# Minibinder mutations against a Bacillales Nudix hydrolase domain

The target is a Nudix hydrolase domain-containing protein from Bacillales. Its site comprises several β-strands with neighbouring helices and loops.

Target sequence: MKIRTVSLCLIRRDDQILVEEIVDEVLKKRLYRPIGGTVEHGENSKQTVIREVMEEIGAEIEEPKLSFVIENIFEYLEETGHEIDFIYEAQLRDRKLYNQEHINGLEGESKYNAVWKPIIGFLNNQHEKLIPDGLLELLLNQHKENISNIKHTSTT

Starting 68-residue minibinder: MFERLTEIIEAILDAVLADGDDARAVVVRLSNADDLPDGDSFYMTDPLGRAYEIRREGRLLRITRVEQ

Predicted complex (target, then binder):
């Protein structure tokens, strides 16, 4: 069975990240994923994330840097999914987009809705889930590592 | 060296090359990294010969460029 390679763009506004809302009617949950998509033939993961952000919200990104990689093996509707998610951190070139609560997508029939969500709002939330699995843990651990380093060098 | 682990890490190092020399670390969460004991590490190189340490930290792998 084929392993899918996905590139996702993590864009921050303070303690918030820009995510696509996906309503799962079967599980009665709202799923949130950073903007991105499948790595296409002839592209690398960085080219993919640049293309996907432009296609989905019409935006240019600056200085995409690879920060995380997640291997995600999951079950959905009796099917096993297997993907490798390359997660780039980047900034939006057009600063005005940071002032919009919703950024309308250009994908298909305009069903796409990118929104800013606080990272900590996903913690212990049974109704809103950040995907791919493991991303929230990585984001929270990144913050904890900064705090832990301060504690080791300065016992306050 | 495990073929799946190595293939994933090589793809990551190729992506780090695309970032130039500024990538400081990449944190990897794999479904299975049992073949590298917790706390152990090994070294790999990218196609330009730059060395990286791959260290297992719990469920995670941390890939860090070796400074000269």

All structures and binding effects here, however believable, are computed rather than measured. Each mutant is made from the running best and compared with it.

## Val for Ile8, Ile for Asp19

Bottom line on valine in place of Ile8 and isoleucine in place of Asp19: poorer predicted binding. In the binder's first helix, Ile8 grazes target Ile84, while Asp19 bonds to target Lys46 and the Leu66 backbone. The mutant cannot be reliably placed, leaving the cause unclear.

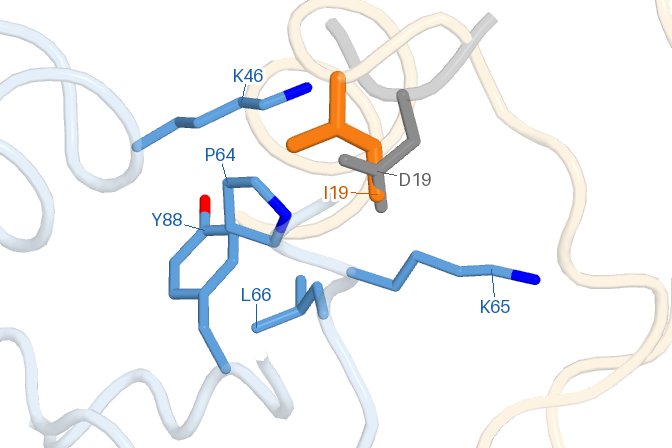
Isoleucine (orange) in place of Asp19 (gray), overlaid on the earlier pose, with target Lys46, Leu66 and Tyr88 (blue). The close-ups each come from a single predicted structure, whose polar contacts are dashed; the text follows the consensus of the predictions, so the two can differ.

## Ile for Asp19, Gly for Ala25

With isoleucine in place of Asp19 and glycine in place of Ala25, the modelled complex seems more tightly bound. Position 19 trades its polar bonds for packing against target Asn44, Lys46 and Tyr88; position 25, in the first strand, makes little contact either way. Both mutations are kept, their contributions unseparated.

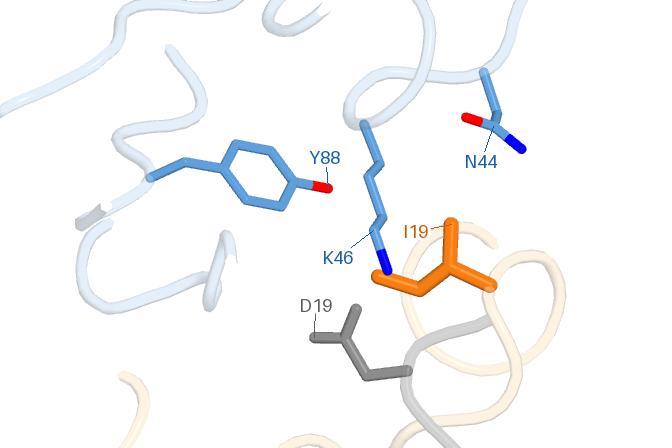
Isoleucine in place of Asp19, old binder overlaid on the new pose, with target Asn44, Lys46 and Tyr88.

## Pro for Asp21, Ile for Leu30

Given proline in place of Asp21 and isoleucine in place of Leu30, the binder is predicted to bind far less readily. No dependable pose emerges. Strand residue Leu30 only brushes target Glu71, so losing loop residue Asp21's salt bridge to target Lys65 may matter more.

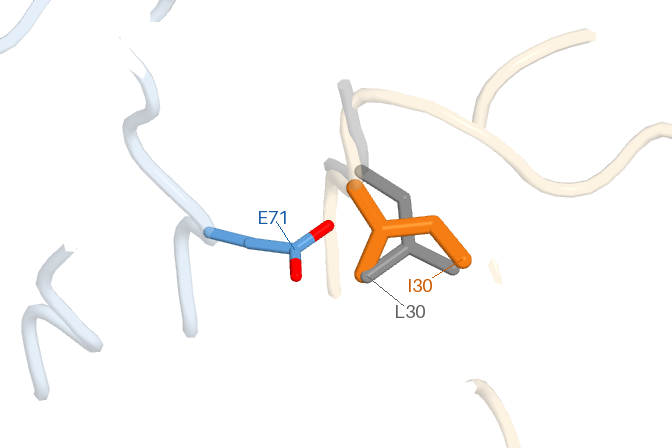
Isoleucine in place of Leu30, with target Glu71.

## Leu for Gly25

The interface after leucine in place of Gly25 is predicted to be far less stable. Gly25 skims target Ser67, and the mutant's placement is uncertain. There may be no room for a bulky side chain.

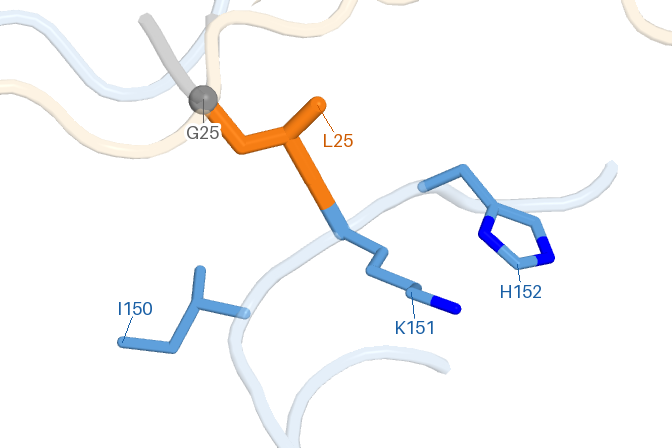
Leucine in place of Gly25, with target Ile150, Lys151 and His152.

## Ile for Ala11

Consider isoleucine in place of Ala11, which improves predicted binding. Alanine has no consistent partner, whereas isoleucine reaches from the helix to target Ile3, probably burying more hydrophobic surface. Binder Ile8 and Ser31 also gain contacts with target Glu71. This becomes the running best.

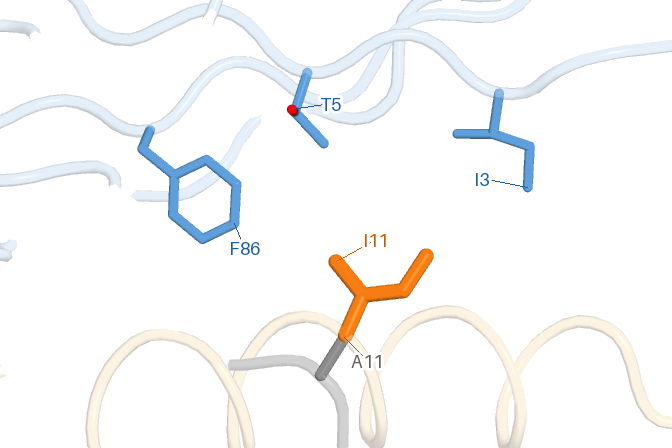
Isoleucine in place of Ala11, with target Ile3, Thr5 and Phe86.

## Pro for Ser31

According to the structural model, proline in place of Ser31 decreases binding. This loop position still rests on target Ile73 but loses its hydrogen bonds to Glu71, plausibly because proline lacks both a hydroxyl and an amide hydrogen. Binder Ile19 also loses its packing.

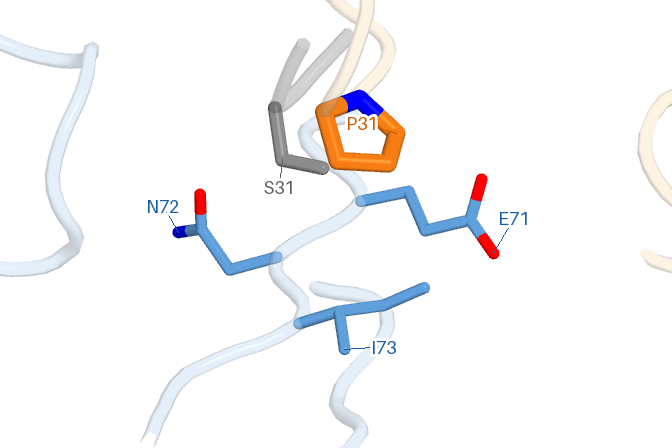
Proline in place of Ser31, with target Glu71, Asn72 and Ile73.

## Thr for Ala18

Bottom line on threonine in place of Ala18: predicted binding essentially unaffected. A glancing helix contact with target Asn44 becomes a backbone hydrogen bond, perhaps offset by binder Leu30 leaving target Glu71. The running best stands.

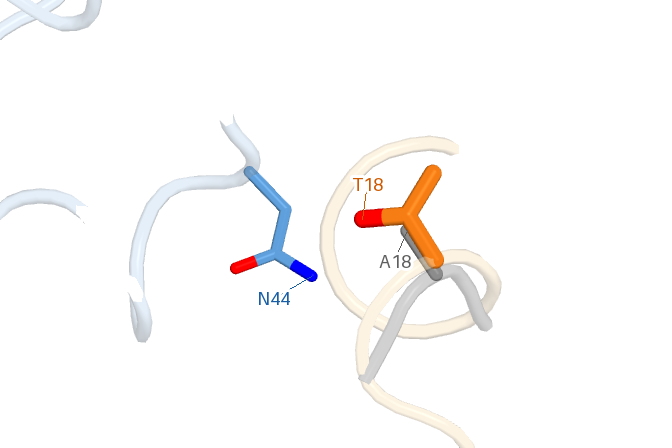
Threonine in place of Ala18, with target Asn44.

## Met for Ile19, Glu for Arg59

With methionine in place of Ile19 and glutamate in place of Arg59, the modelled complex seems about as tightly bound. Methionine keeps isoleucine's partners, while loop position 59 swaps a salt bridge with target Glu137 for a like-charge encounter. That bridge may matter little, unless methionine compensates. Neither mutation is kept.

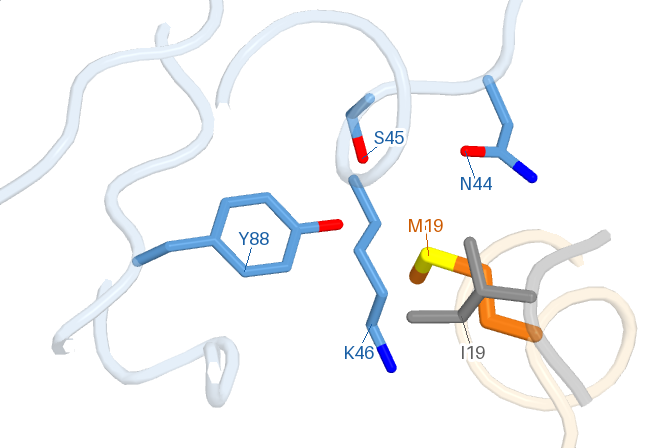
Methionine in place of Ile19, with target Asn44, Lys46 and Tyr88.

## Arg for Ala15, Ser for Ala18

Carrying arginine in place of Ala15 and serine in place of Ala18, the binder is expected to bind far less readily. It finds no convincing pose. Ala18 hardly meets target Asn44, but Ala15 sits against target Phe86, where a long, charged side chain probably fits badly.

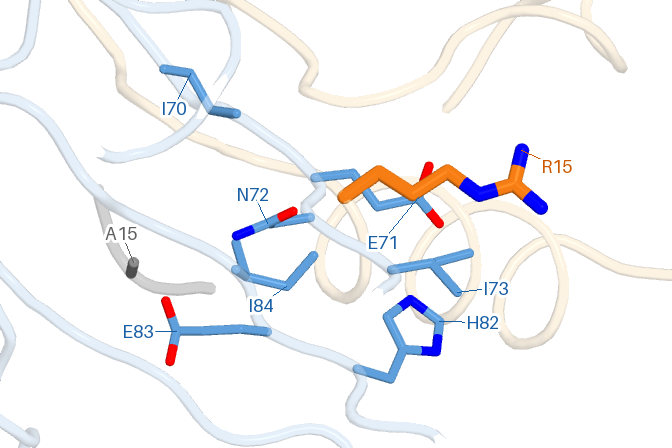
Arginine in place of Ala15, overlaid on the earlier pose, with target Glu71, His82 and Ile84.

## Asn for Ile12

The computed interface after asparagine in place of Ile12 is far less stable. Helix residue Ile12 lies against target Val69, and the mutant cannot be placed reliably. A polar amide likely suits this hydrophobic spot poorly.

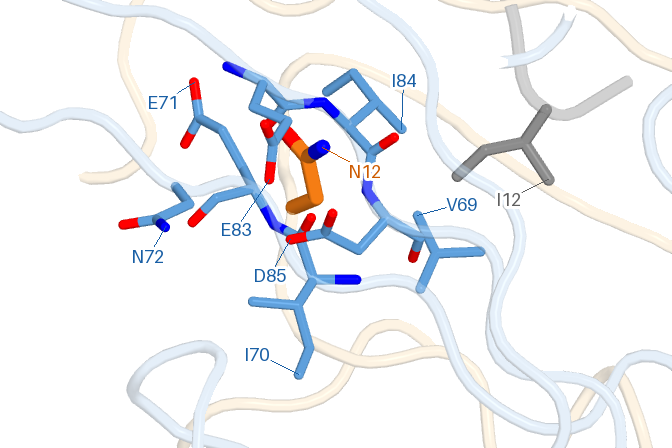
Asparagine in place of Ile12, overlaid on the earlier pose, with target Val69, Glu71 and Ile84.

## Val for Ile8, Leu for Val27

Consider valine in place of Ile8 and leucine in place of Val27, which together improve predicted binding. Val8 retains contact with target Glu71 and Ile84. Strand position 27 still meets target Phe68 and Val69 but loses its backbone bond to Ser67, while binder Ala18 gains one to target Asn44. These contacts do not clearly explain the gain. Both mutations carry forward.

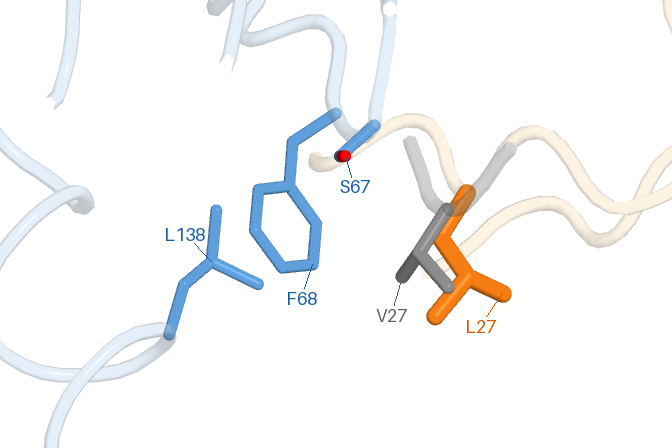
Leucine in place of Val27, with target Ser67, Phe68 and Leu138.

## Ser for Arg4, Trp for Val28

According to the structural model, serine in place of Arg4 with tryptophan in place of Val28 greatly decreases binding. Serine loses the helix's salt bridge to target Glu71 and its packing against Ile73 and His82. Tryptophan keeps the strand's contact with target Val69, though its bulk may displace the helix, which leaves target Ile3. Either could be responsible.

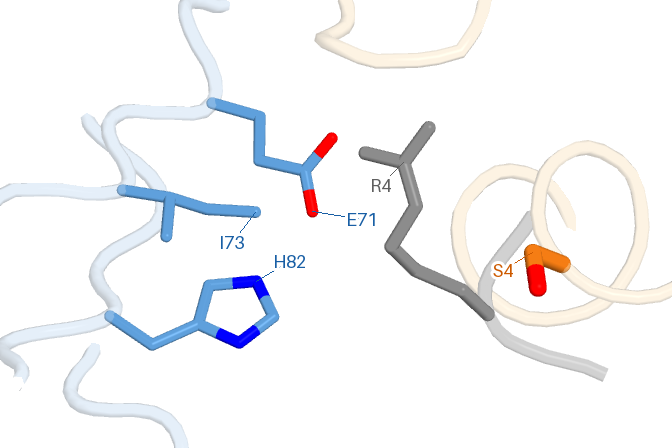
Serine in place of Arg4, with target Glu71, Ile73 and His82.

## Ala for Arg29

Given alanine in place of Arg29, the binder is predicted to bind far less readily. Strand residue Arg29 pairs its backbone with target Val69 and Glu71, lies along Ile70, Gly134 and Leu138, and forms a salt bridge with Glu137. The mutant has no trustworthy pose, suggesting those side-chain contacts matter in this sequence.

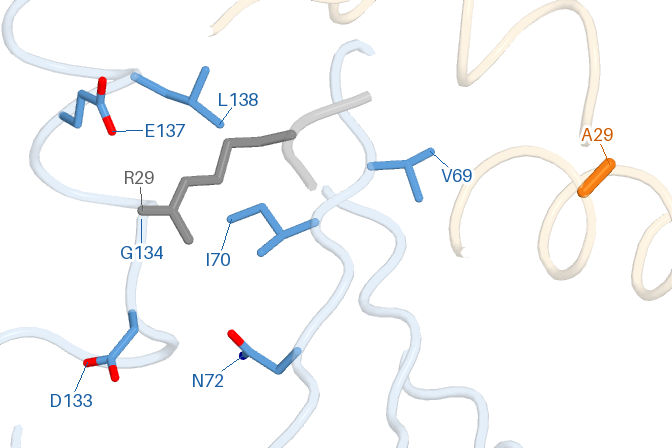
Alanine in place of Arg29, overlaid on the earlier pose, with target Ile70, Glu137 and Leu138.

## Val for Leu27

The modelled interface after valine in place of Leu27 is more stable. The backbone bond to target Val69 persists while packing against Phe68 disappears, so valine's preference for strands may explain more than the contacts do. The reversion is kept, and suggests Val8 drives the earlier paired gain.

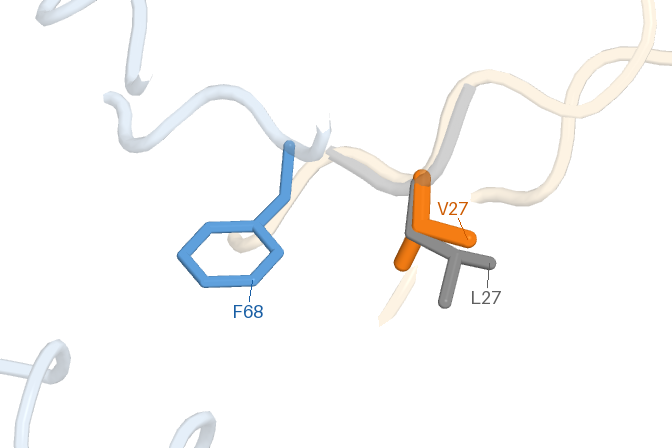
Valine in place of Leu27, with target Phe68.

## Asp for Ala18, Ala for Arg29

Consider aspartate in place of Ala18 and alanine in place of Arg29, which together improve predicted binding. Asp18 keeps the backbone bond to target Asn44. Ala29 loses target Gly134 and Glu137 but retains strand pairing and contact with Leu138. Both mutations are kept. Ala29 now accompanies Asp18 and Val27; either might account for its changed fortunes, which the contacts leave unexplained.

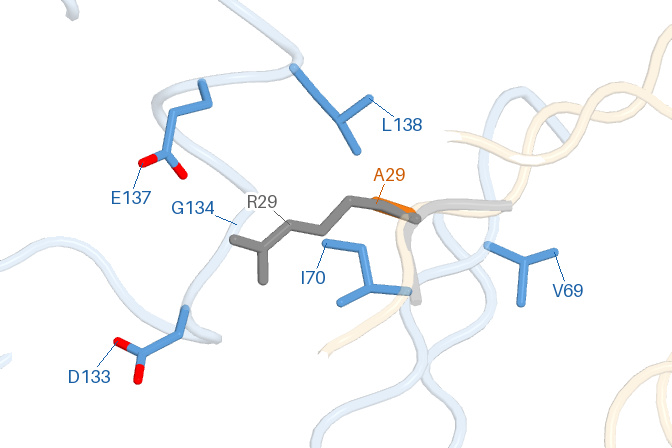
Alanine in place of Arg29, with target Val69, Glu137 and Leu138.

## Ala for Val8, Ile for Ala29

According to the structural model, alanine in place of Val8 with isoleucine in place of Ala29 sharply decreases binding. Ile29 adds packing against target Ile70 and Gly134, but Ala8 no longer reaches target Glu71 or Ile84, and binder Arg4 loses target Glu71 and His82. The helix's losses plausibly outweigh the strand's gains.

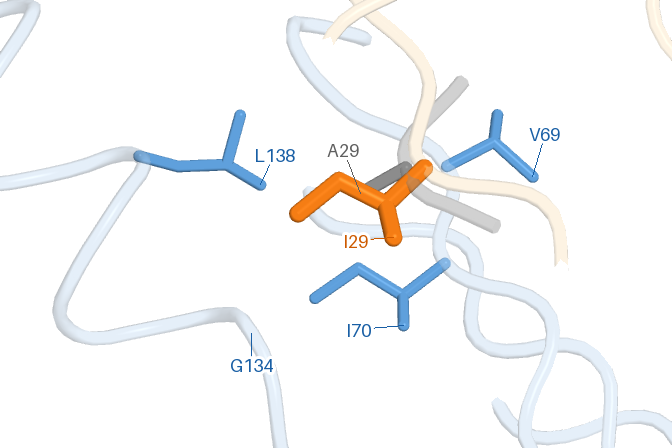
Isoleucine in place of Ala29, with target Ile70, Gly134 and Leu138.

## The best design and what the target wants

The best design carries Val8, Ile11, Asp18, Ile19, Gly25 and Ala29. Its interface is confidently modelled, and its predicted binding is far better than the start's.

Final sequence: MFERLTEVIEIILDAVLDIGDDARGVVVALSNADDLPDGDSFYMTDPLGRAYEIRREGRLLRITRVEQ

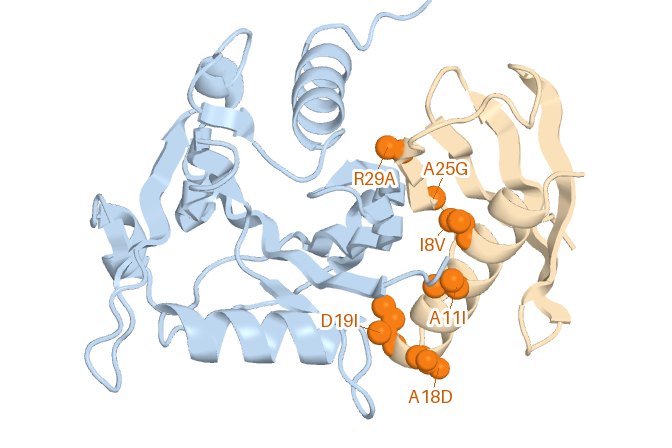
The final complex, target pale blue and binder pale orange, with side chains changed from the start as orange spheres.

The predictions favor a binder strand and loop whose backbone at positions 27, 29 and 31 pairs with target Val69 and Glu71. Valine suits 27 and serine suits 31, while the choice at 29 depends on the surrounding sequence.

Alongside, they favor a hydrophobic helix face: Val8 on target Ile84, Ile11 on Ile3 and Ile84, Ile12 on Val69, a small Ala15 on Phe86, and isoleucine or perhaps methionine at 19 against Asn44 and Lys46. Binder Arg4 supplies a positive charge for target Glu71. Context matters here too, since Val8 and Ile19 together fare worse in the starting sequence.

The predictions disfavor a polar residue at 12, bulk at 25 and proline at 31. Less certainly, because the evidence comes from paired mutations, they warn against shortening 4, putting alanine at 8, enlarging 15 or 28, and placing proline at 21.